A phenylalanine on a helix of the target, the nucleoside diphosphate kinase regulator from Paracoccus, lay in the middle of our site, flanked by an aspartate and a glutamate.

Here is the target: MSKHMTNSRNRPGRQPKIILDQATVHRIESLGQRLYQSNPTLADRLFGELGRARLVSRDKLPANVVSLGRRVTYRDEATGEEKVVVLTSPEDADISQQRISVLTPIGVALLGLSEGAQFGWNDRTGATRSLTVLRVEAAEAVVI

And the starting nanobody: EVQLVESGGGLVQAGGSLRLSCVASGITISTATLAWYRQPPGNERDWVATIFRSSTYYADSVKGRFTVSRDNAKNTLYLQMNSLEPEDTATYYCWDAPRQIWGQGTLVTVSS

Folding the sequences together gives this model.
Amino acid sequence: MSKHMTNSRNRPGRQPKIILDQATVHRIESLGQRLYQSNPTLADRLFGELGRARLVSRDKLPANVVSLGRRVTYRDEATGEEKVVVLTSPEDADISQQRISVLTPIGVALLGLSEGAQFGWNDRTGATRSLTVLRVEAAEAVVI
Amino acid sequence: EVQLVESGGGLVQAGGSLRLSCVASGITISTATLAWYRQPPGNERDWVATIFRSSTYYADSVKGRFTVSRDNAKNTLYLQMNSLEPEDTATYYCWDAPRQIWGQGTLVTVSS
């Protein structure tokens, strides 16, 4: 037993608002249904975030909000390290290219956050994890 | 402050039915993403069912036997459990996913 079980009911700070467009919610909901078979706790976190999101049309999704295909710089508050990732569907994930699936603990935490927002959750061991979104950049259009 | 309180557990014979309730305070159940988990004696918590908006999701072991629903007027989540089997014996927990809050649990014992 460790000191990781200090505050099971408390949450640091308030939950940040999240914003998603309807098409992205539909796509991620479809992907997330399959996650219930392998990682239902993560699926519940994902669906909890989808359920509280402010829904907008795609053309009104702010450029500074994390969404599929966007590049995100975030700080892991446990280590202080800054990381740059592109948030993707699972089939497009590639860690060597810093492309992470939305169906991961970090991906679920980032989805729909605005620049400056901080998000916290408890991992499977009960330890508090958090991150802060530092910058969101529009997806690069690599069209040939 | 958000609280979840489960009730309705008890002793039931195999083949029987029970309805569990989870009364919520501090959140509005109609817009919440809520789940049922269960912890069999000596084992880890297992996911049972989730309600998200108008969609419901079930573990394979309970599909067709368990139904999750909510009563918005009573701010209550329900788990209707039919055709109970001894392996359904567990403490059942209500879970609020966005806030990561558990209820205290209600014990269900299914005798052969």

That phenylalanine, F47, was surrounded by the binder's T33 from CDR1 and F52 and Y57 from CDR2. The aspartate, D44, hydrogen-bonded to the binder's Y37 and T50, while the glutamate, E29, lay against F52. Numbering runs sequentially along each chain, with no antibody scheme. All structures and effects on binding here were predicted, and may be mistaken. Each mutant was compared with its parent, the best design up to that point.

The first mutant combined F52D and S55D in CDR2, and its predicted affinity was far lower. The binder's F52 had rested against the target's E29, F47, L50 and G51, whereas S55 only grazed E29. No reliable pose emerged for the mutant. Losing a ring and placing acids near a glutamate could both have hurt, but their effects could not be separated.

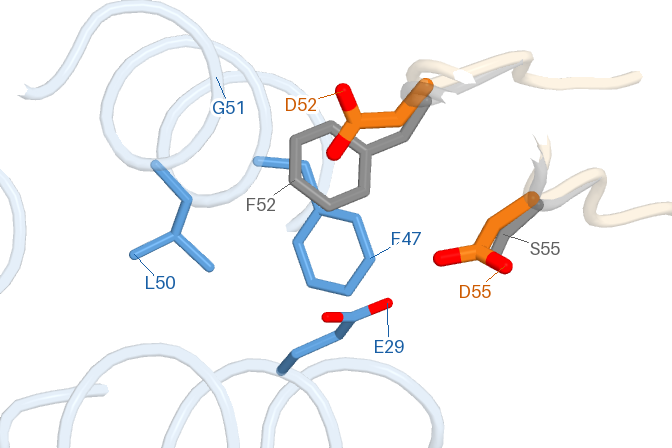
F52D and S55D are laid onto the parent's pose, with old side chains gray, new ones orange, and the target's E29, F47, L50 and G51 blue. Each close-up shows one of several predicted models, with close polar atoms joined by dashes; the text follows the consensus of the predictions, so the two can differ.

F52R, on its own, scored far below the parent. The arginine formed a salt bridge with the target's E29 and still touched F47, but it gave up L50 and G51, and the binder shifted. Apparently a charge pair could not repay the lost aromatic packing.

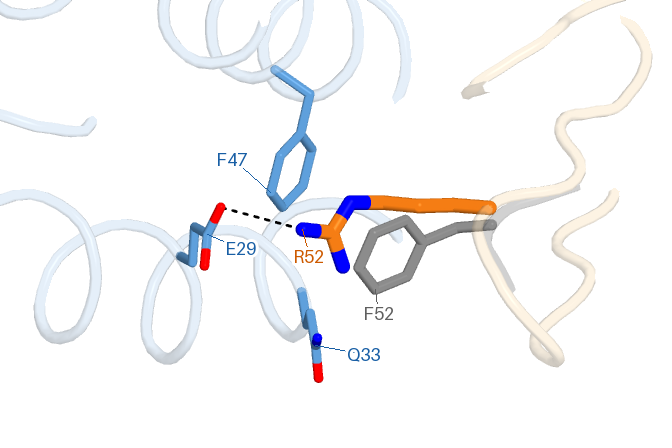
F52R appears with the target's E29, Q33 and F47, the parent laid onto the new pose.

With lysine there, F52K, predicted affinity was also far lower. Of the ring's partners on the target, only F47 remained, and the binder's P98 lost its backbone hydrogen bond to the target's Q15. This largely nonpolar patch seemed to suit neither sign of charge.

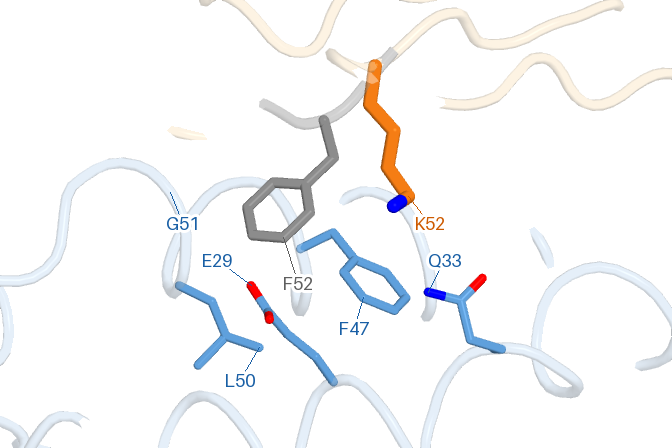
F52K is shown with the target's E29, Q33, F47, L50 and G51.

T33Y, in CDR1, came out ahead in the prediction. Threonine had hydrogen-bonded to the backbone of the target's F47; tyrosine stayed against F47 and reached Y36 and D44 with its hydroxyl. The binder resettled, its T50 switching from the target's D44 to Y36 as a hydrogen-bond partner, and its Y57 from Q33 to the backbone of E29. The longer reach may have helped, and this mutant became the parent.

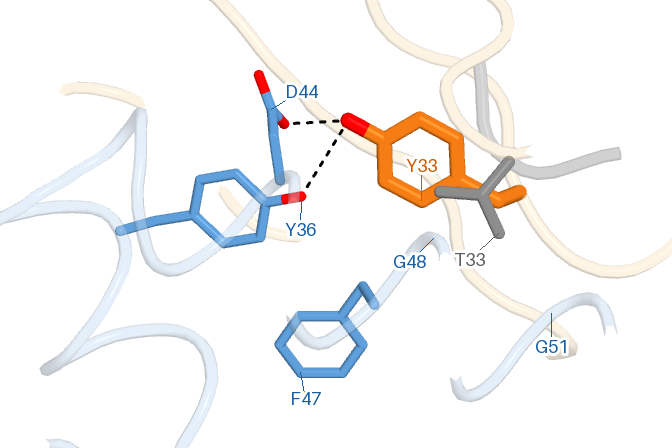
T33Y is shown with the target's Y36, D44, F47, G48 and G51.

R53D and Y58W, together in CDR2, scored far below that parent. The binder's R53 had made a salt bridge with the target's E29, hydrogen-bonded to Q22 and leaned on V25. Aspartate instead put a negative charge beside E29. Tryptophan at 58 kept a backbone hydrogen bond to the target's Q33 and added Q37. Repulsion was the likelier culprit, although neither change was tested alone.

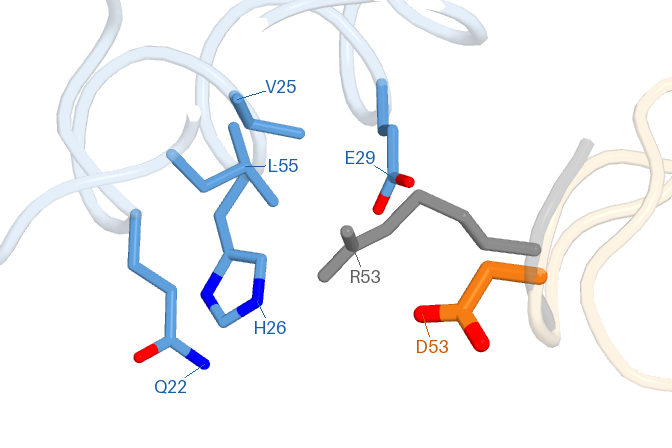
R53D appears with the target's Q22, V25, H26, E29 and L55.

Back in CDR1, Y33R came out far behind in the prediction. It removed the tyrosine that linked the target's Y36 and D44 and covered F47. An arginine might have been expected to pair with D44, but the mutant could not be placed with confidence, so its contacts remained unknown.

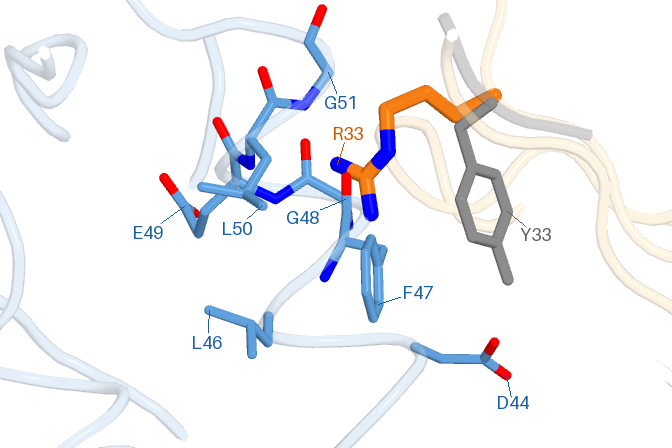
Y33R is laid onto the parent's pose, beside the target's D44 and L46 through G51.

For Y58N in CDR2 with R99N in CDR3, predicted affinity was higher. Their own contacts did not explain it: position 58 kept its backbone hydrogen bond to the target's Q33, and 99 had no lasting contact before or after. The pose moved, however, bringing the binder's Y33 against the target's G48 and its S55 into a hydrogen bond with E29. Both changes were carried forward.

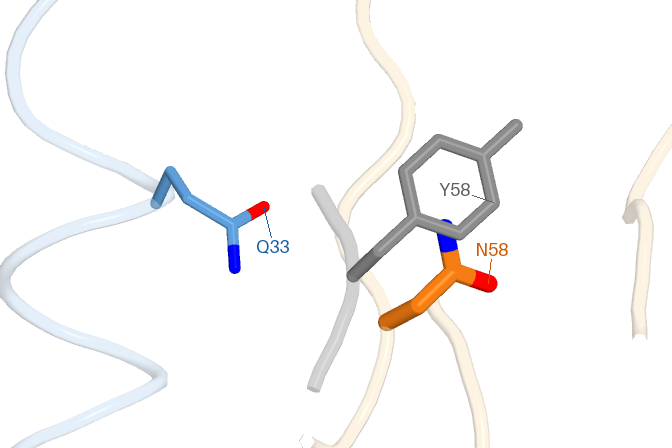
Y58N is shown with the target's Q33.

The CDR2 combination of F52R, Y57F and N58Y scored far below the new parent, and yielded no trustworthy pose. The binder's F52 had covered the target's V25, E29, F47 and L50, and its Y57 had hydrogen-bonded to the E29 backbone. The result echoed the earlier arginine at 52, though any of these changes could have contributed.

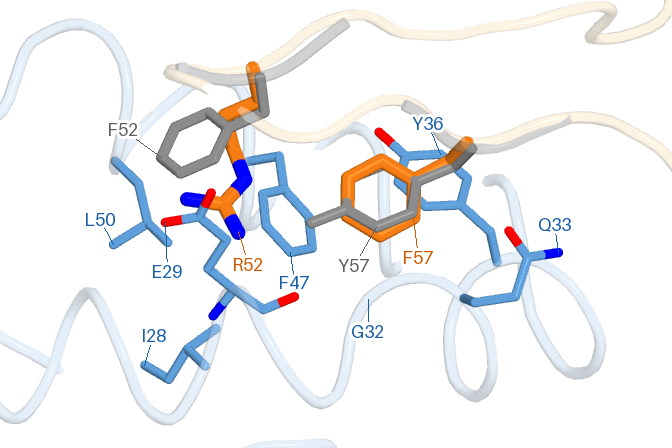
F52R and Y57F are laid onto the parent's pose, near the target's E29, Q33, Y36, F47 and L50.

F52Y with Y57F, in effect moving a hydroxyl from one ring to the other, came out far behind in the prediction. The binder's Y52 hydrogen-bonded to the target's E29 and lay against F47, L50 and G51, while F57 lost the bond to the E29 backbone. As the pose shifted, the binder's A32 left the target's G51 and its R53 left V25. Other contacts formed, so the size of the drop was hard to explain.

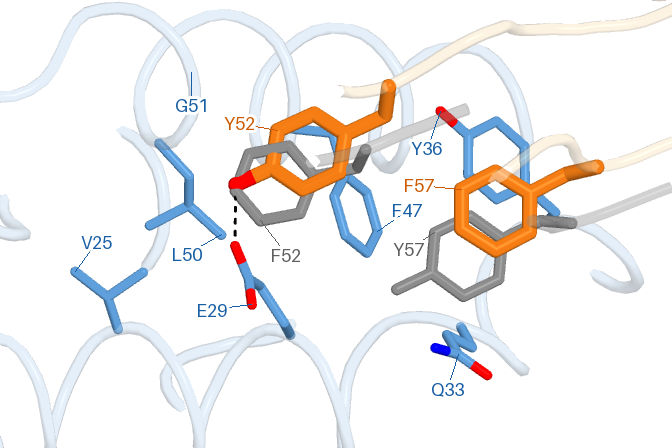
F52Y and Y57F appear with the target's V25, E29, Q33, Y36, F47, L50 and G51.

Y57F alone scored below the parent. The ring still lay along the target's G32, Q33, Y36 and F47, but without a hydroxyl it could not bond to the E29 backbone, which probably mattered in this pose. The drop was smaller than for the pair, suggesting that F52Y had added a cost in this background.

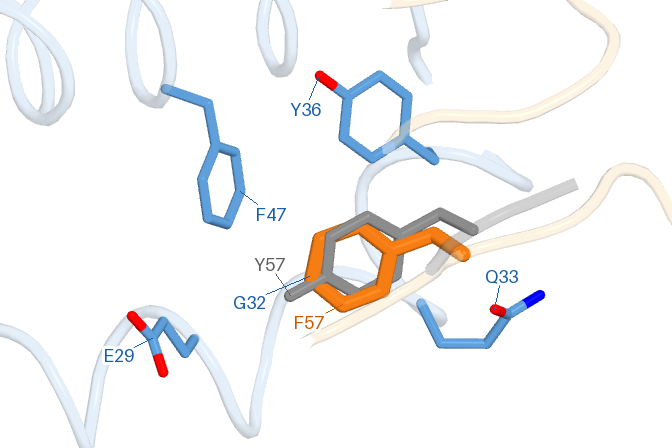
Y57F is shown with the target's E29, G32, Q33, Y36 and F47.

When Y33T was combined with F52Y and Y57F, predicted affinity was higher than the parent's. The restored threonine again hydrogen-bonded to the backbone of the target's F47, and the binder's Y52 bonded to E29. In the shifted pose, framework Y37 reached the target's P40 backbone and T41, and the binder's T50 bonded to D44. Only position 33 distinguished this mutant from the pair that had fallen far behind, so threonine made the difference here. Perhaps tyrosines at both 33 and 52 were too bulky to settle well around F47. All three changes passed into the parent.

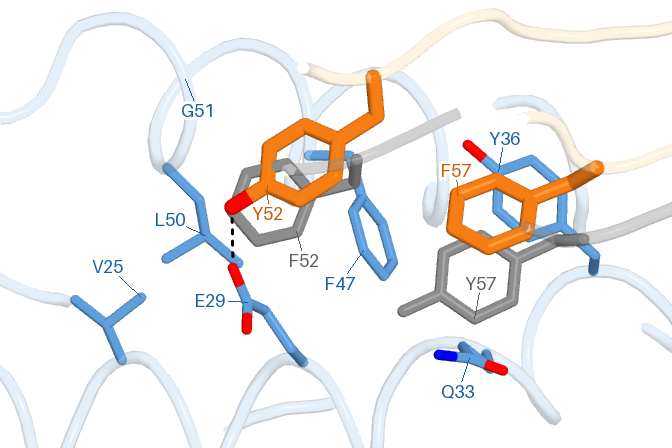
F52Y and Y57F, here accompanying Y33T, appear with the target's V25, E29, Q33, Y36, F47, L50 and G51.

A97M, in CDR3, scored far below this parent. Alanine had fitted against the target's D44 and R45; methionine touched only R45. The binder's Y37 also lost the target's P40 and T41, and its Q100 lost P12, as though the longer side chain had propped the surfaces apart.

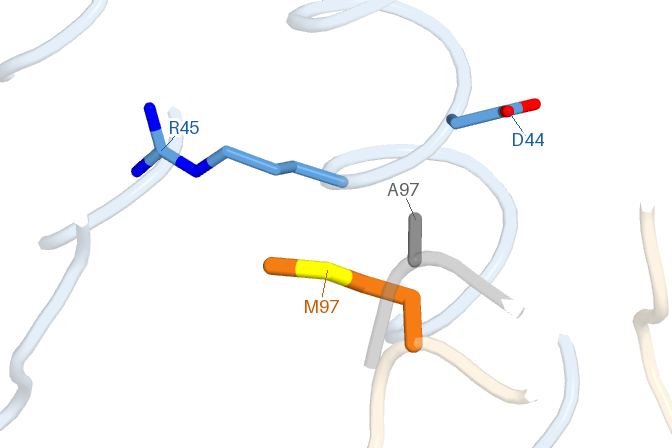
A97M is shown with the target's D44 and R45.

T50V in CDR2 with Q100S in CDR3 came out behind in the prediction. Valine, shaped like threonine but lacking its hydroxyl, stayed against the target's Y36 and lost the hydrogen bond to D44. Serine traded glutamine's contacts with the target's P12 and N122 backbone for a hydrogen bond to R11. Either loss could have been responsible.

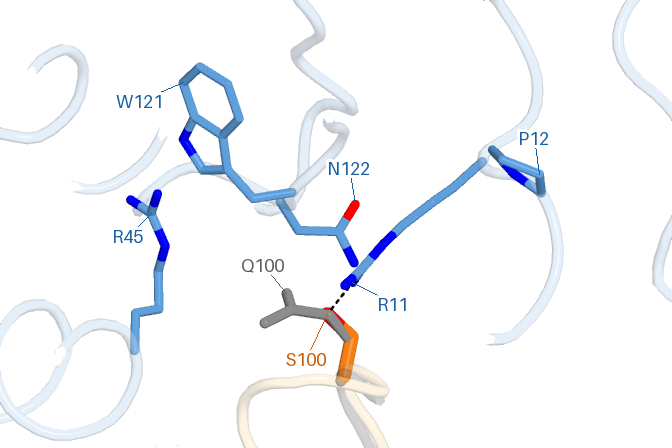
Q100S appears with the target's R11, P12, R45, W121 and N122.

T31A, in CDR1, left predicted affinity essentially unchanged. Both side chains merely brushed the target's G51, as one would expect of a position at the rim of the interface. The parent was kept.

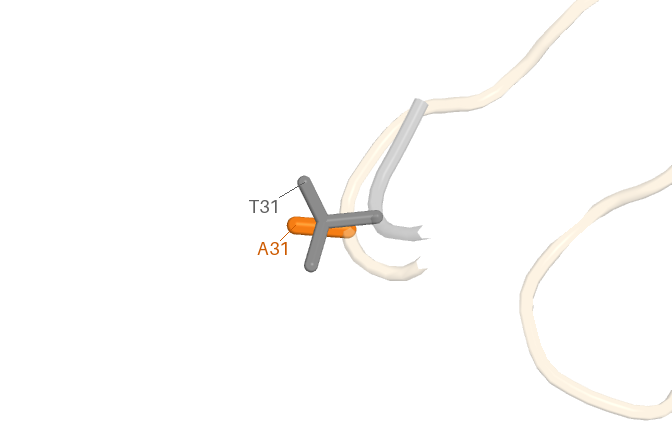
T31A is shown with no target residue near enough to draw.

Nearby, T33G scored below the parent. Glycine made no persistent contact, giving up threonine's hydrogen bond to the target's F47 backbone and its packing against F47 and G48. The binder's Y52 also slipped off the target's L50. Being small was apparently not enough at 33.

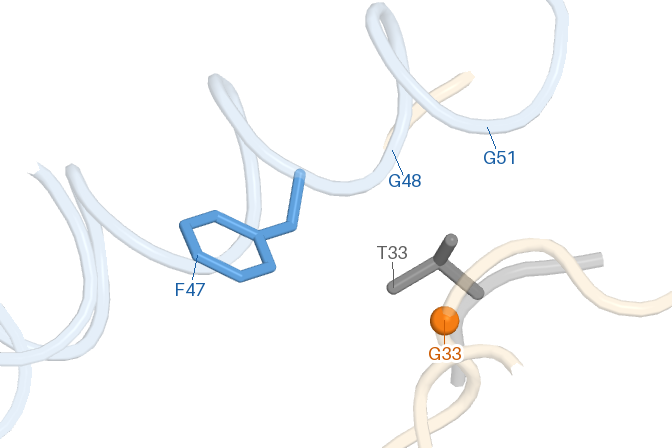
T33G is shown with the target's F47, G48 and G51.

For T33K with Y52R, predicted affinity was far lower. Long, charged side chains replaced the threonine and the ring that had enclosed the target's F47, and no dependable pose was found. This was consistent with every earlier charged residue at either position.

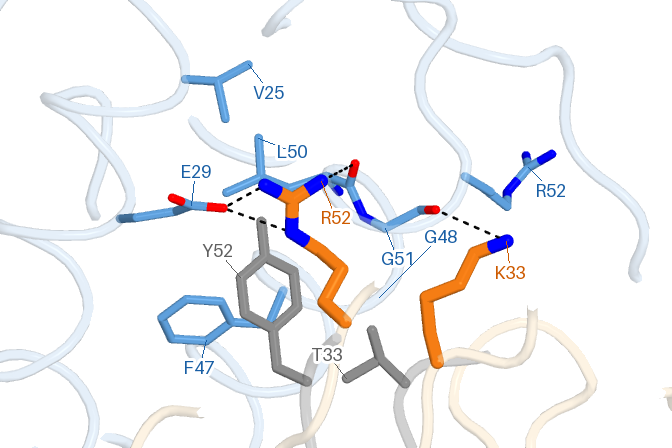
Y52R and T33K are laid onto the parent's pose, near the target's V25, E29, F47, G48, L50, G51 and R52.

F57L in CDR2, with A97R and P98S in CDR3, came out far behind in the prediction. Leucine kept the target's Y36 and F47 but exchanged Q33 for G32. Arginine formed a salt bridge with the target's D44, while serine lost proline's packing against the target's G48 and R52. The binder shifted, and its Y37 let go of P40, T41 and D44. Arginine may have displaced that tyrosine, but the blame could not be assigned to one change.

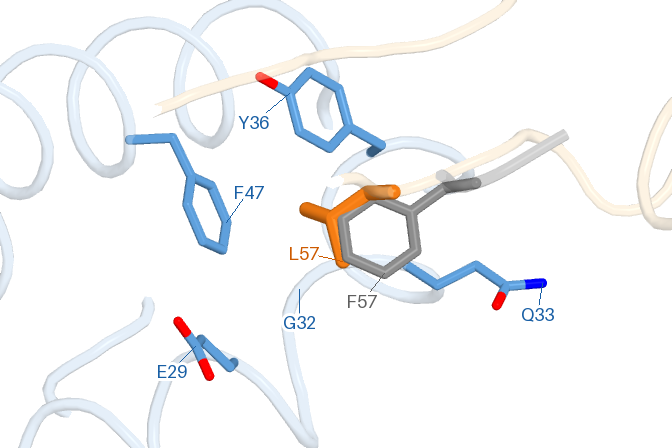
F57L appears with the target's E29, G32, Q33, Y36 and F47.

The best design overall therefore carried F52Y, Y57F, Y58N and R99N, with threonine back at 33. Its predicted affinity was far higher than the starting nanobody's, and its interface was modelled with confidence.

Here is its sequence: EVQLVESGGGLVQAGGSLRLSCVASGITISTATLAWYRQPPGNERDWVATIYRSSTFNADSVKGRFTVSRDNAKNTLYLQMNSLEPEDTATYYCWDAPNQIWGQGTLVTVSS

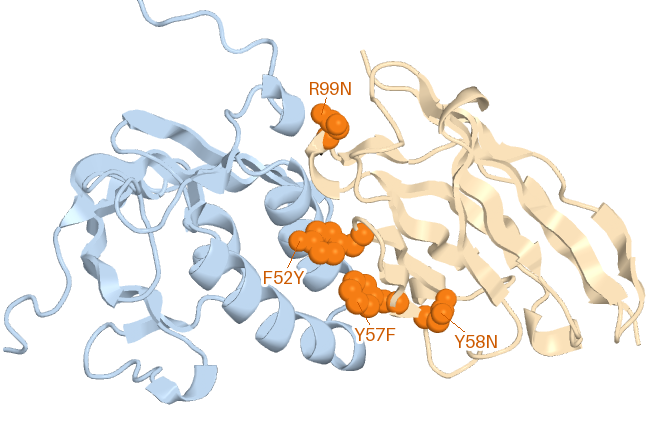
The whole final complex has the target in pale blue and the binder in pale orange, with side chains that differ from the start as orange spheres.

So what did this target want from a binder? The predictions favored aromatic rings at binder positions 52 and 57 around the target's F47, with threonine at 33 bonding to its backbone. These positions worked as a set: tyrosine at 33 helped beside the original rings, but Y52 with F57 came out ahead only once threonine returned. Around the target's D44, the favored design offered neutral hydroxyls from Y37 and T50, the ring of W95 and a small alanine at 97. The binder's W47, P98 and Q100 extended the interface, though none was tested alone, and the asparagines at 58 and 99 were supported only as a pair. The things to avoid, according to the predictions, were charge at 33 or 52, glycine at 33, bulk at 97 and, probably, an acid at 53 facing the target's E29. Even beside the target's acidic residues, they favored close packing and neutral hydrogen bonds over the new salt bridges that were tried.